Mutating a minibinder against a Ferrimicrobium HNH nuclease domain-containing protein

The target is an HNH nuclease domain-containing protein from Ferrimicrobium.

Target sequence: MDENLHGLDLGSIDDFRREYRVSVTKIRLHQPSFRSRVLHAYNSTCAICRLHHPELLDAAHILPDVHPRGAPVVPNGITLCKLHHAAFDRNLLGIRPDFVVEIRSELLREIDGPMLQHDIKEMNGTQLELPGERASRPDTARLEERYQELIEVARPRPYRQGLRSRLVNDNTTDALGPACSMG

Starting binder sequence: MVEAAKEGNEFIIFIDAVIRDEEDLEEVREKVKKYIEENVKSADKLLVLTSGVPEASSEERVKRLREAINELAEEFGLEVVEENKDYIKYRKKQ

Predicted starting complex, target first:
């Protein structure tokens, strides 16, 4: 009995095992949640900063729920702390298919407090912390598709549309006006 | 992710993984084999949940994994009771 106390990682592992046992006894009702499965795969540790406090972690989707390939499966998930999850969802931080963390260049040029400096800017170019099981790691095809979204958002506008990049300081009227509106 | 749990004379193996190549397949197969070896003496029913695999893997690779699991189950004296896209149920052969 007492032998189990020394080999256990308490906290989030206990929560996963509890949900797992409930799922086993009620197998036709539900499986362990996406959050529980993803956190378990990453040993309840943020894949970017290694924060190991489940209360501060999320299971982030690589491709969102509404996407045809956005199913809630571990290879479509990454364990991220609240800060990195928010940054990832907003495309301020991206993950290359080779698992390198990439911070948008606009943020790299900003000067702000210690969280931007140490938890965002300094993460640029670092390697994602991966699950030991190969089959539990992020699906690189899903990462590729998600990374293309980040590249598209960050792409400089063509010259014809450079007026928007010069923003409110330019009095030049949009040559196409409202008629270019898609919607 | 491959995990197992047991309730009475039944044990369950959860698989939530992408199978991209033969190395992934072998990794999952070996973990499933280990769980069957550990539990088949004390349980007479096995449920393998594969619902996470079809969503993450190609149809051909899912088929290969299911074939590998069926072969393993047969090696340990288990026969298929029911199979669909989400799971495979087995019981000990009579």
């Amino acid at each position: 009995m007492d032998e189990n106390l020394h080999g256990l990682d308490l906290g989030s592992i206990d929560d996963f095992r509890r949900e797992y046992r409930v799922s086993v006894t009620k197998i036709r009702l539900h499986q362990p949640s996406f959050r529980s499965r993803v956190l378990h795969a990453y040993n309840s540790t943020c894949a970017i900063c290694r924060l190991h406090h489940p209360e501060l972690l999320d299971a982030a989707h690589i491709l969102p729920d509404v996407h045809p390939r956005g199913a809630p499966v571990v290879p479509n998930g990454i364990t991220l702390c609240k800060l990195h999850h928010a940054a990832f969802d907003r495309n301020l931080l991206g993950i290359r298919p080779d698992f390198v963390v990439e911070i948008r260049s606009e943020l790299l040029r900003e000067i702000d407090g210690p969280m931007l400096q140490h938890d965002i800017k300094e993460m640029n170019g670092t390697q994602l912390e991966l699950p030991g099981e190969r089959a539990s790691r992020p699906d690189t095809a899903r990462l590729e598709e998600r990374y293309q979204e980040l590249i598209e958002v960050a792409r400089p506008r063509p010259y014809r549309q450079g007026l928007r990049s010069r923003l409110v300081n330019d009095n030049t009227t949009d040559a196409l006006g409202p008629a270019c509106s898609m919607g | 992710m491959v995990e197992a749990a047991k309730e009475g004379n039944e044990f369950i193996i959860f698989i939530d993984a992408v199978i991209r190549d033969e190395e992934d397949l072998e990794e999952v197969r070996e973990k499933v084999k280990k769980y069957i070896e550990e539990n088949v003496k004390s349980a007479d029913k096995l449920l393998v949940l594969t619902s996470g695999v079809p969503e993450a893997s190609s149809e051909e690779r899912v088929k290969r994994l299911r074939e590998a699991i069926n072969e393993l189950a047969e090696e340990f004296g288990l026969e298929v009771v029911e199979e669909n896209k989400d799971y495979i149920k087995y019981r000990k052969k009579q």

All structures and binding effects here are inferred by computation rather than observed in experiments.

1. Q: The binder's Val28, in helix 1, only grazes the target's Ala135. Is V28R predicted to strengthen or weaken binding? A: To weaken it, so the starting sequence remains the working design. The candidate cannot be placed reliably on the target. A long, charged arginine may not fit where a compact valine sits.

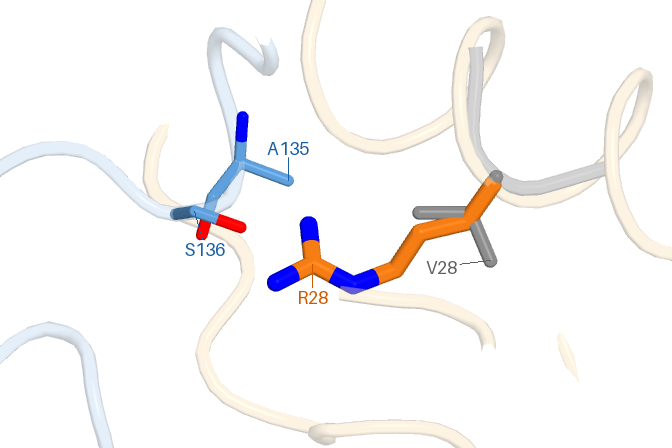
V28R is overlaid on the earlier pose, with the old side chain in gray, the new one in orange, and target Ala135 and Ser136 in blue. In every panel, a dashed line is a polar contact in that particular model; the text follows the consensus of the predictions, so the two can differ.

2. Q: Binder Met1, in strand 1, rests against target Phe16, Arg37 and His40, and its backbone hydrogen-bonds to Ser136. Binder Ile12, in strand 2, brushes target Tyr20. Do M1L and I12K together compromise recognition? A: No, predicted recognition improves greatly, and this becomes the working design. Leu1 keeps target Arg37, His40 and Ser136 and trades Phe16 for Val74, while the backbones of binder Leu1 and Val2 gain hydrogen bonds to target Glu133. Lys12 makes no lasting contact. Leucine may seat the start of the strand better, though neither mutation is tested alone.

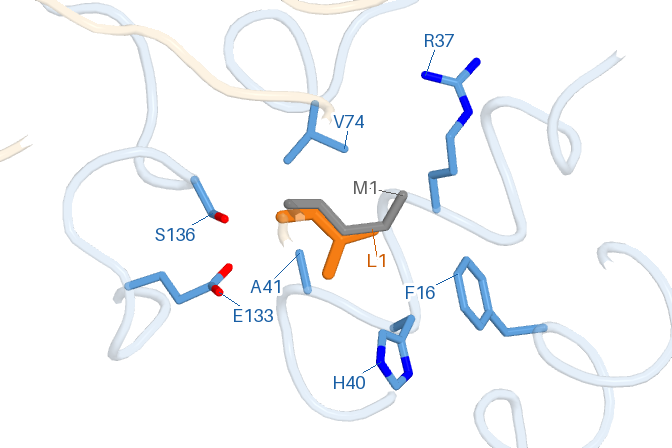
M1L is shown among target Phe16, Arg37, His40, Val74, Glu133 and Ser136.

3. Q: Binder Glu3, in strand 1, touches and hydrogen-bonds to target His40, and the binder's loop residue Ala17 lies against target Ala135. If we make E3L and A17V, do we lose affinity? A: Yes, predicted affinity falls sharply, and both are dropped. No dependable binding mode emerges. Leucine cannot replace glutamate's hydrogen bond, and valine may crowd the loop, so either could be responsible.

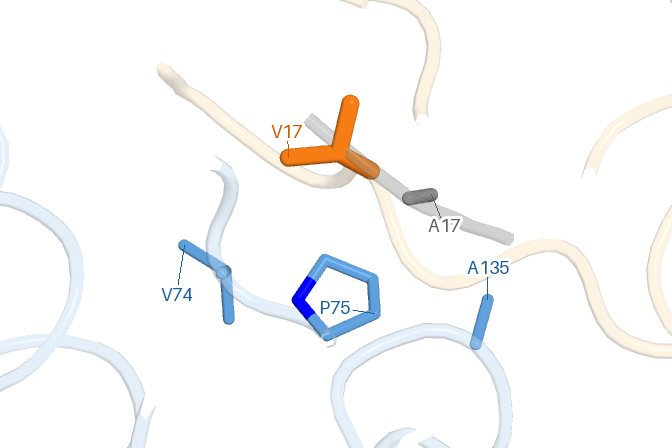
A17V is overlaid on the earlier pose near target Val74, Pro75 and Ala135.

4. Q: Binder Glu23, in helix 1, lies along target Arg134 and forms a salt bridge with it. Any binding penalty from E23V? A: Yes, a large predicted penalty, so Glu23 stays. The candidate's placement becomes uncertain, plausibly because valine has no charge to pair with the arginine.

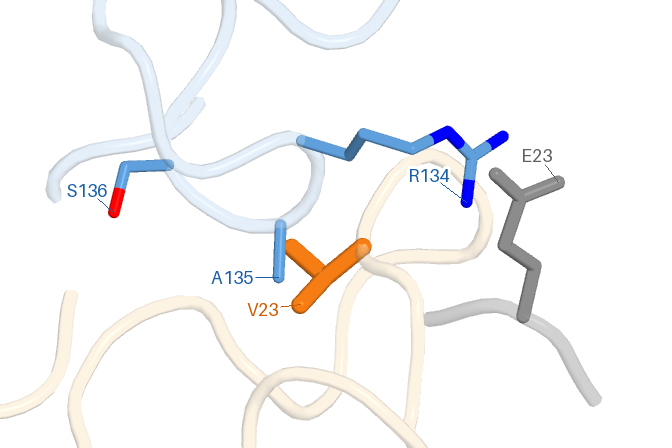
E23V is overlaid on the earlier pose beside target Arg134, Ala135 and Ser136.

5. Q: The binder's loop residue Val18 sits against target Pro75 and shares a backbone hydrogen bond with Ala135. Is V18L predicted to strengthen or weaken binding? A: To strengthen it greatly, and it joins the working design. Leu18 keeps both interactions and also reaches target Asp139. The longer hydrophobic side chain probably fills space that valine leaves open.

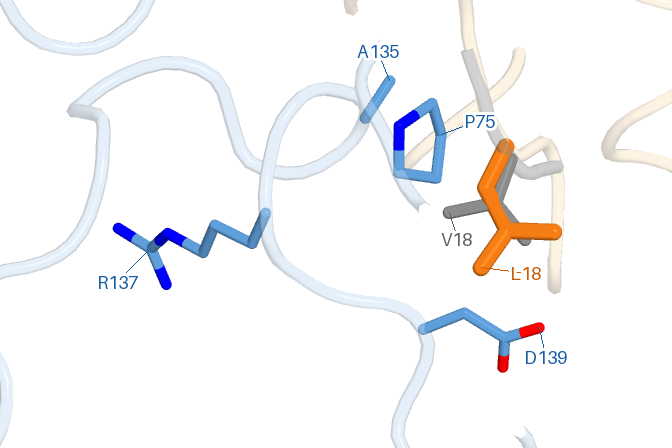
V18L is shown with target Pro75, Ala135, Arg137 and Asp139.

6. Q: Binder Glu82, in strand 4, has no persistent contact with the target. Does E82I compromise recognition? A: Yes, modelled recognition suffers, and Glu82 is kept. Ile82 does not engage the target either, but the binder shifts, losing the backbone hydrogen bond from its Leu1 to target Glu133 and the contact of its Ala56 with target Pro75. The contacts do not explain why it moves.

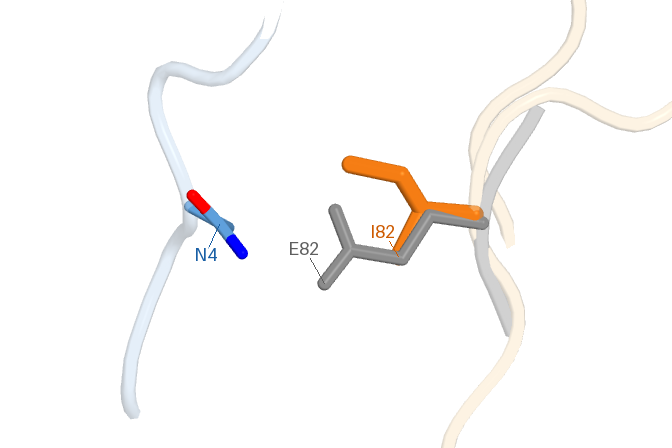
E82I is shown with target Asn4, the earlier binder overlaid on the new pose.

7. Q: Binder Asp16, in strand 2, nestles against target Arg37, Val73 and Val74, with a salt bridge to Arg37 and a hydrogen bond to the Val74 backbone. If we make D16E, do we lose affinity? A: Yes, computed affinity drops steeply, so Asp16 stays. Glu16 makes the same contacts, but binder Ala56 comes away from target Pro75. The charge is unchanged, which suggests that the extra length is hard to accommodate, though the contacts hardly account for so large a loss.

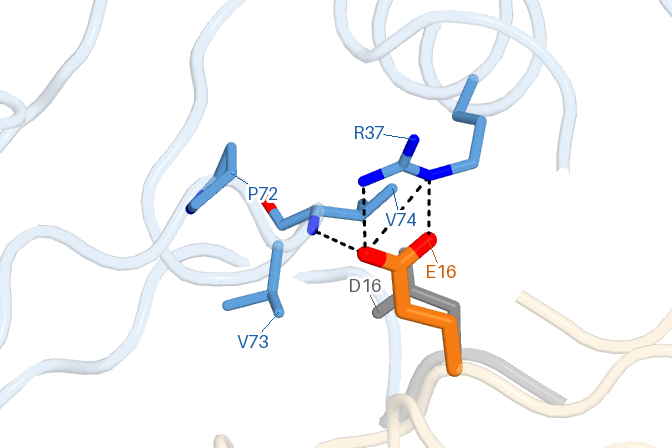
D16E is shown with target Arg37, Val73 and Val74, the earlier binder overlaid on the new pose.

8. Q: Binder Asp24, in helix 1, forms a salt bridge with target Arg134. The binder's loop residue Glu55 touches target Ala71 and Val73, and its backbone hydrogen-bonds to Arg142. Any binding penalty from D24W with E55F? A: Yes, a heavy one is predicted, and neither is kept. Trp24 lies against target Arg134 and Ala135 without the salt bridge, while Phe55 keeps Ala71 and Arg142 but loses Val73. Binder Asp21 also loses its bridge to Arg134, and binder Leu1 its bond to target Glu133. Gains elsewhere, including a bridge from binder Glu27 to Arg134, apparently fall short. Disturbed charge pairing is a plausible cause, but the mutations' effects cannot be separated.

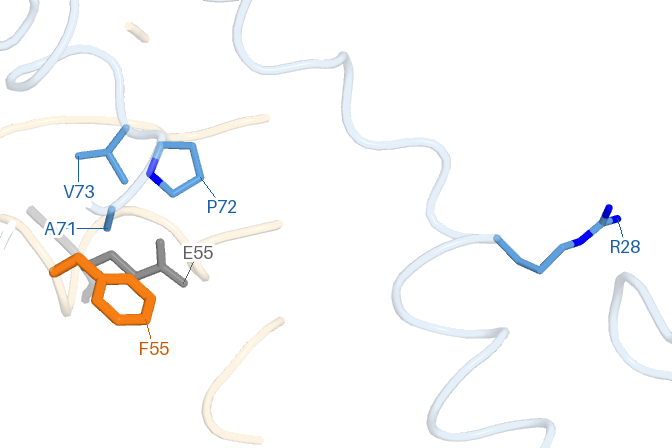
E55F is shown with target Arg28, Ala71, Pro72 and Val73.

9. Q: Binder Asp24 pairs with target Arg134, and the binder's loop residue Ala56 tucks against target Val73 and Pro75. Is D24W with A56L predicted to strengthen or weaken binding? A: To weaken it severely, leaving the working design unchanged. No convincing complex forms. Both candidates carrying D24W fare badly, which casts suspicion on tryptophan, but leucine may also be too bulky for alanine's place.

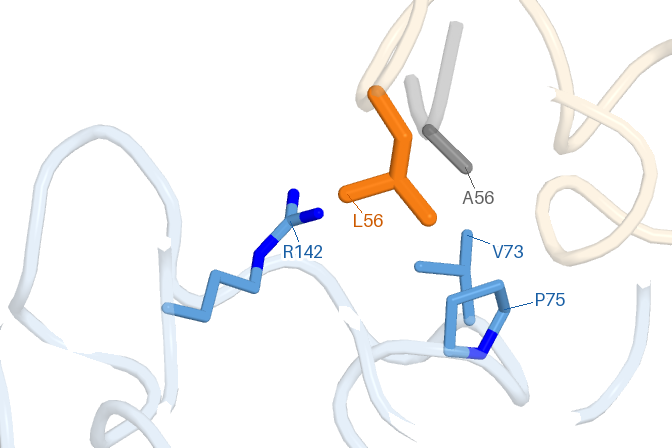
A56L is overlaid on the earlier pose near target Val73, Pro75 and Arg142.

10. Q: Binder Leu1 contacts target Arg37, His40, Ala41 and Val74, with backbone hydrogen bonds to Glu133 and Ser136. The binder's loop residue Gly52 skims target Gln31 and Val73. Do L1Y and G52F compromise recognition? A: No, predicted recognition is about the same, and the working design stays as it is. Tyr1 keeps all of leucine's partners except Ala41, and Phe52 finds no stable partner. The binder shifts: its Glu55 gains a salt bridge to target Arg142, while its Asp16, Glu55 and Ala56 lose some packing. Gains and losses may cancel.

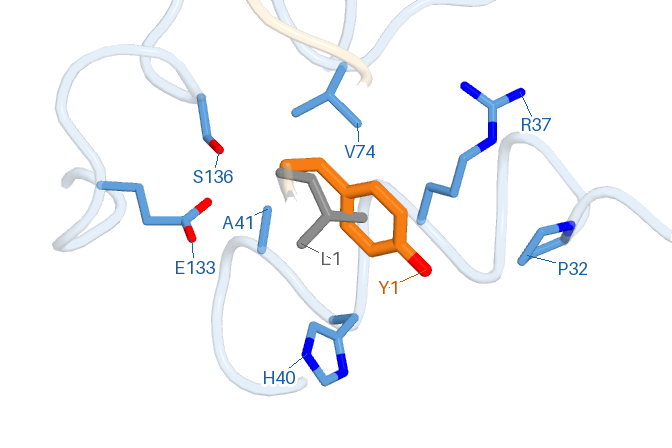
L1Y is shown among target Arg37, His40, Ala41, Val74, Glu133 and Ser136.

11. Q: Binder Asp16 links target Arg37 and the Val74 backbone. If we make D16N, do we lose affinity? A: Yes, expected affinity falls a long way, and the mutation is dropped. The candidate has no well-defined position on the target. Asparagine is about the size of aspartate but neutral, so the charge facing Arg37 probably matters. Together with D16E, this suggests a need for both negative charge and short reach.

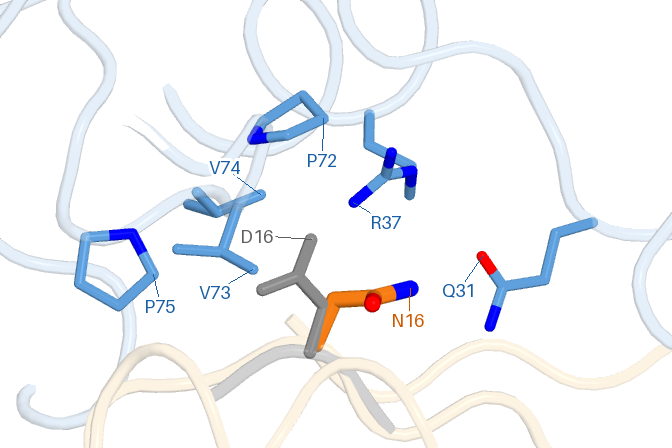
D16N is overlaid on the earlier pose near target Arg37, Val73 and Val74.

12. Q: Binder Asp16 pairs with target Arg37, while binder Leu18 touches target Pro75 and Asp139 and bonds to the Ala135 backbone. Any binding penalty from D16N with L18F? A: Yes, a large computed penalty, so neither is adopted. Again the binding mode is unresolved. D16N alone does similar damage, so this says little about phenylalanine at position 18.

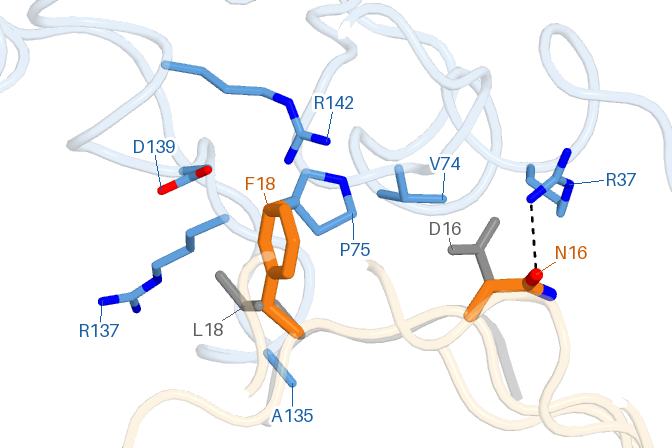
D16N and L18F are shown with target Arg37, Val74, Pro75, Ala135 and Asp139.

13. Q: Binder Leu18 spans target Pro75 and Asp139. Binder Glu27, in helix 1, leans on target Glu133 and Arg134 and hydrogen-bonds to the backbones of Arg134 and Ala135. Is L18A with E27D predicted to strengthen or weaken binding? A: To weaken it greatly, and both are set aside. Ala18 keeps Pro75 and its backbone bond but misses Asp139. Asp27 loses the hydrogen bonds and scarcely reaches Arg134, and binder Asp16 loses its packing against target Arg37. Both new side chains may be too short, though their shares of the loss are unknown.

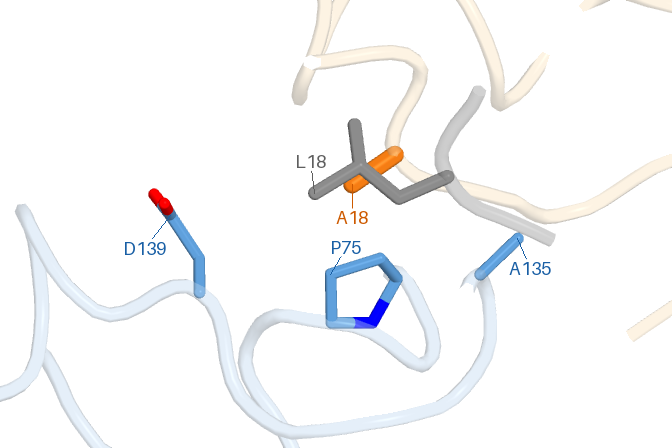
L18A is shown with target Pro75, Ala135 and Asp139.

14. Q: Binder Ala17 now only brushes target Pro75 and Ala135, and binder Leu49, in strand 3, has no consistent target contact. Do A17M and L49E compromise recognition? A: Yes, predicted recognition is badly compromised, and neither is kept. Met17 settles against Ala135 and Glu49 hydrogen-bonds to target Gln31, but binder Leu1 loses target Val74. These changes do not readily explain so large a drop. Crowding in the loop or a charge at a formerly hydrophobic site might contribute.

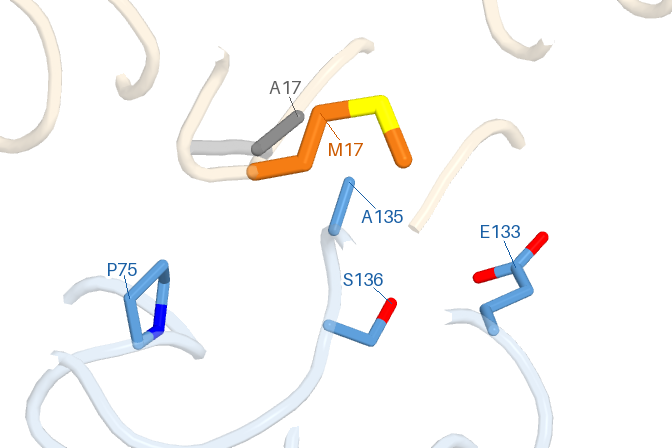
A17M is shown with target Pro75, Glu133, Ala135 and Ser136, the earlier binder overlaid on the new pose.

15. Q: Binder Glu23 holds target Arg134 through packing and a salt bridge. If we make E23T, do we lose affinity? A: Yes, modelled affinity plunges, so Glu23 remains. No trustworthy arrangement is found. Threonine fails as valine does, suggesting that polarity alone cannot replace glutamate's charge and reach.

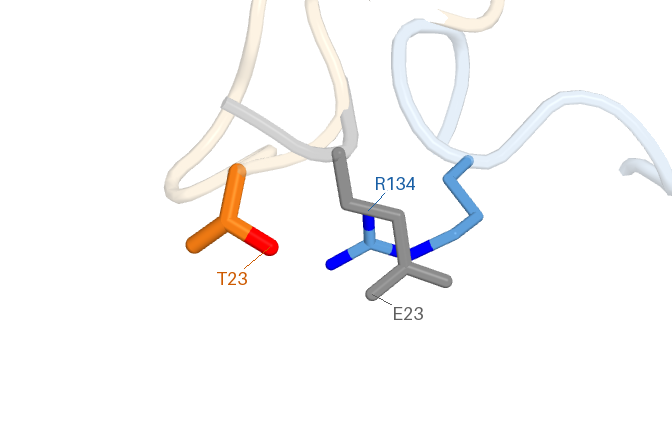
E23T is overlaid on the earlier pose beside target Arg134.

16. Q: Binder Asp16 forms a salt bridge with target Arg37, as the binder's loop residue Asp21 does with target Arg134. Any binding penalty from D16Y with D21N? A: Yes, a severe predicted penalty, and both are dropped. The candidate cannot be positioned with any certainty. Each mutation removes a charge facing an arginine, and tyrosine adds bulk. Position 16 is sensitive enough that D16Y might account for the loss, leaving the effect of D21N unknown.

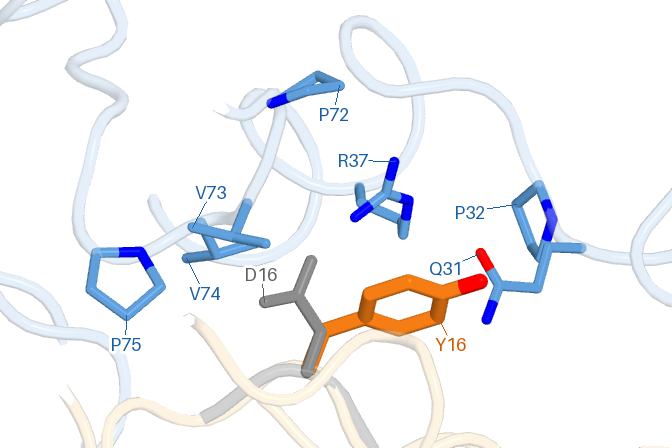
D16Y is overlaid on the earlier pose near target Arg37, Val73 and Val74.

The best design overall is candidate 5, which carries M1L, I12K and V18L and is predicted to bind far better than the starting binder.

Final binder sequence: LVEAAKEGNEFKIFIDALIRDEEDLEEVREKVKKYIEENVKSADKLLVLTSGVPEASSEERVKRLREAINELAEEFGLEVVEENKDYIKYRKKQ

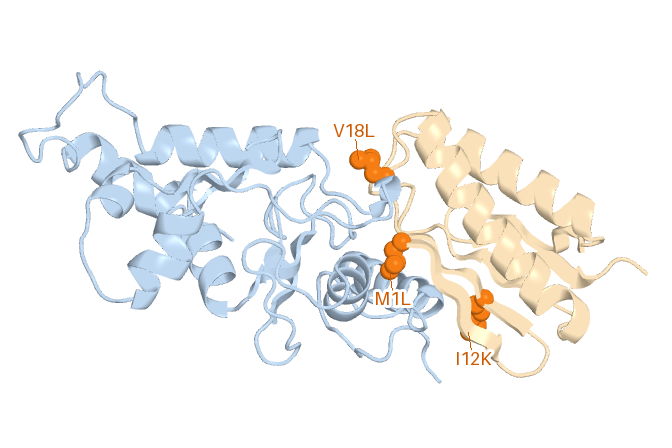
The final complex is shown with the target in pale blue, the binder in pale orange, and the side chains that differ from the start as orange spheres.

The predictions favor a binder that meets this target's arginines with acidic side chains of suitable length. The clearest cases are binder Asp16, facing target Arg37 and the Val74 backbone, and binder Glu23, facing target Arg134. Binder Asp21, Asp24 and Glu27 also surround Arg134, and binder Glu3 bonds to target His40. These look worth keeping, though each is mutated only alongside another residue.

The predictions also favor medium-sized hydrophobic side chains where the binder's backbone bonds to the target's Glu133 to Ser136 stretch. Leucine suits binder position 18, where it reaches target Pro75 and Asp139. Leucine at position 1, introduced together with Lys12, fits against target Arg37, His40, Ala41 and Val74, and tyrosine appears tolerated there alongside G52F.

They argue against lengthening or neutralizing binder Asp16, replacing Glu23 with a short neutral residue, and making V28R or E82I. More tentatively, since the evidence comes from paired mutations, they disfavor enlarging binder Ala17 or Ala56, shortening Leu18 or Glu27, and putting tryptophan in place of Asp24.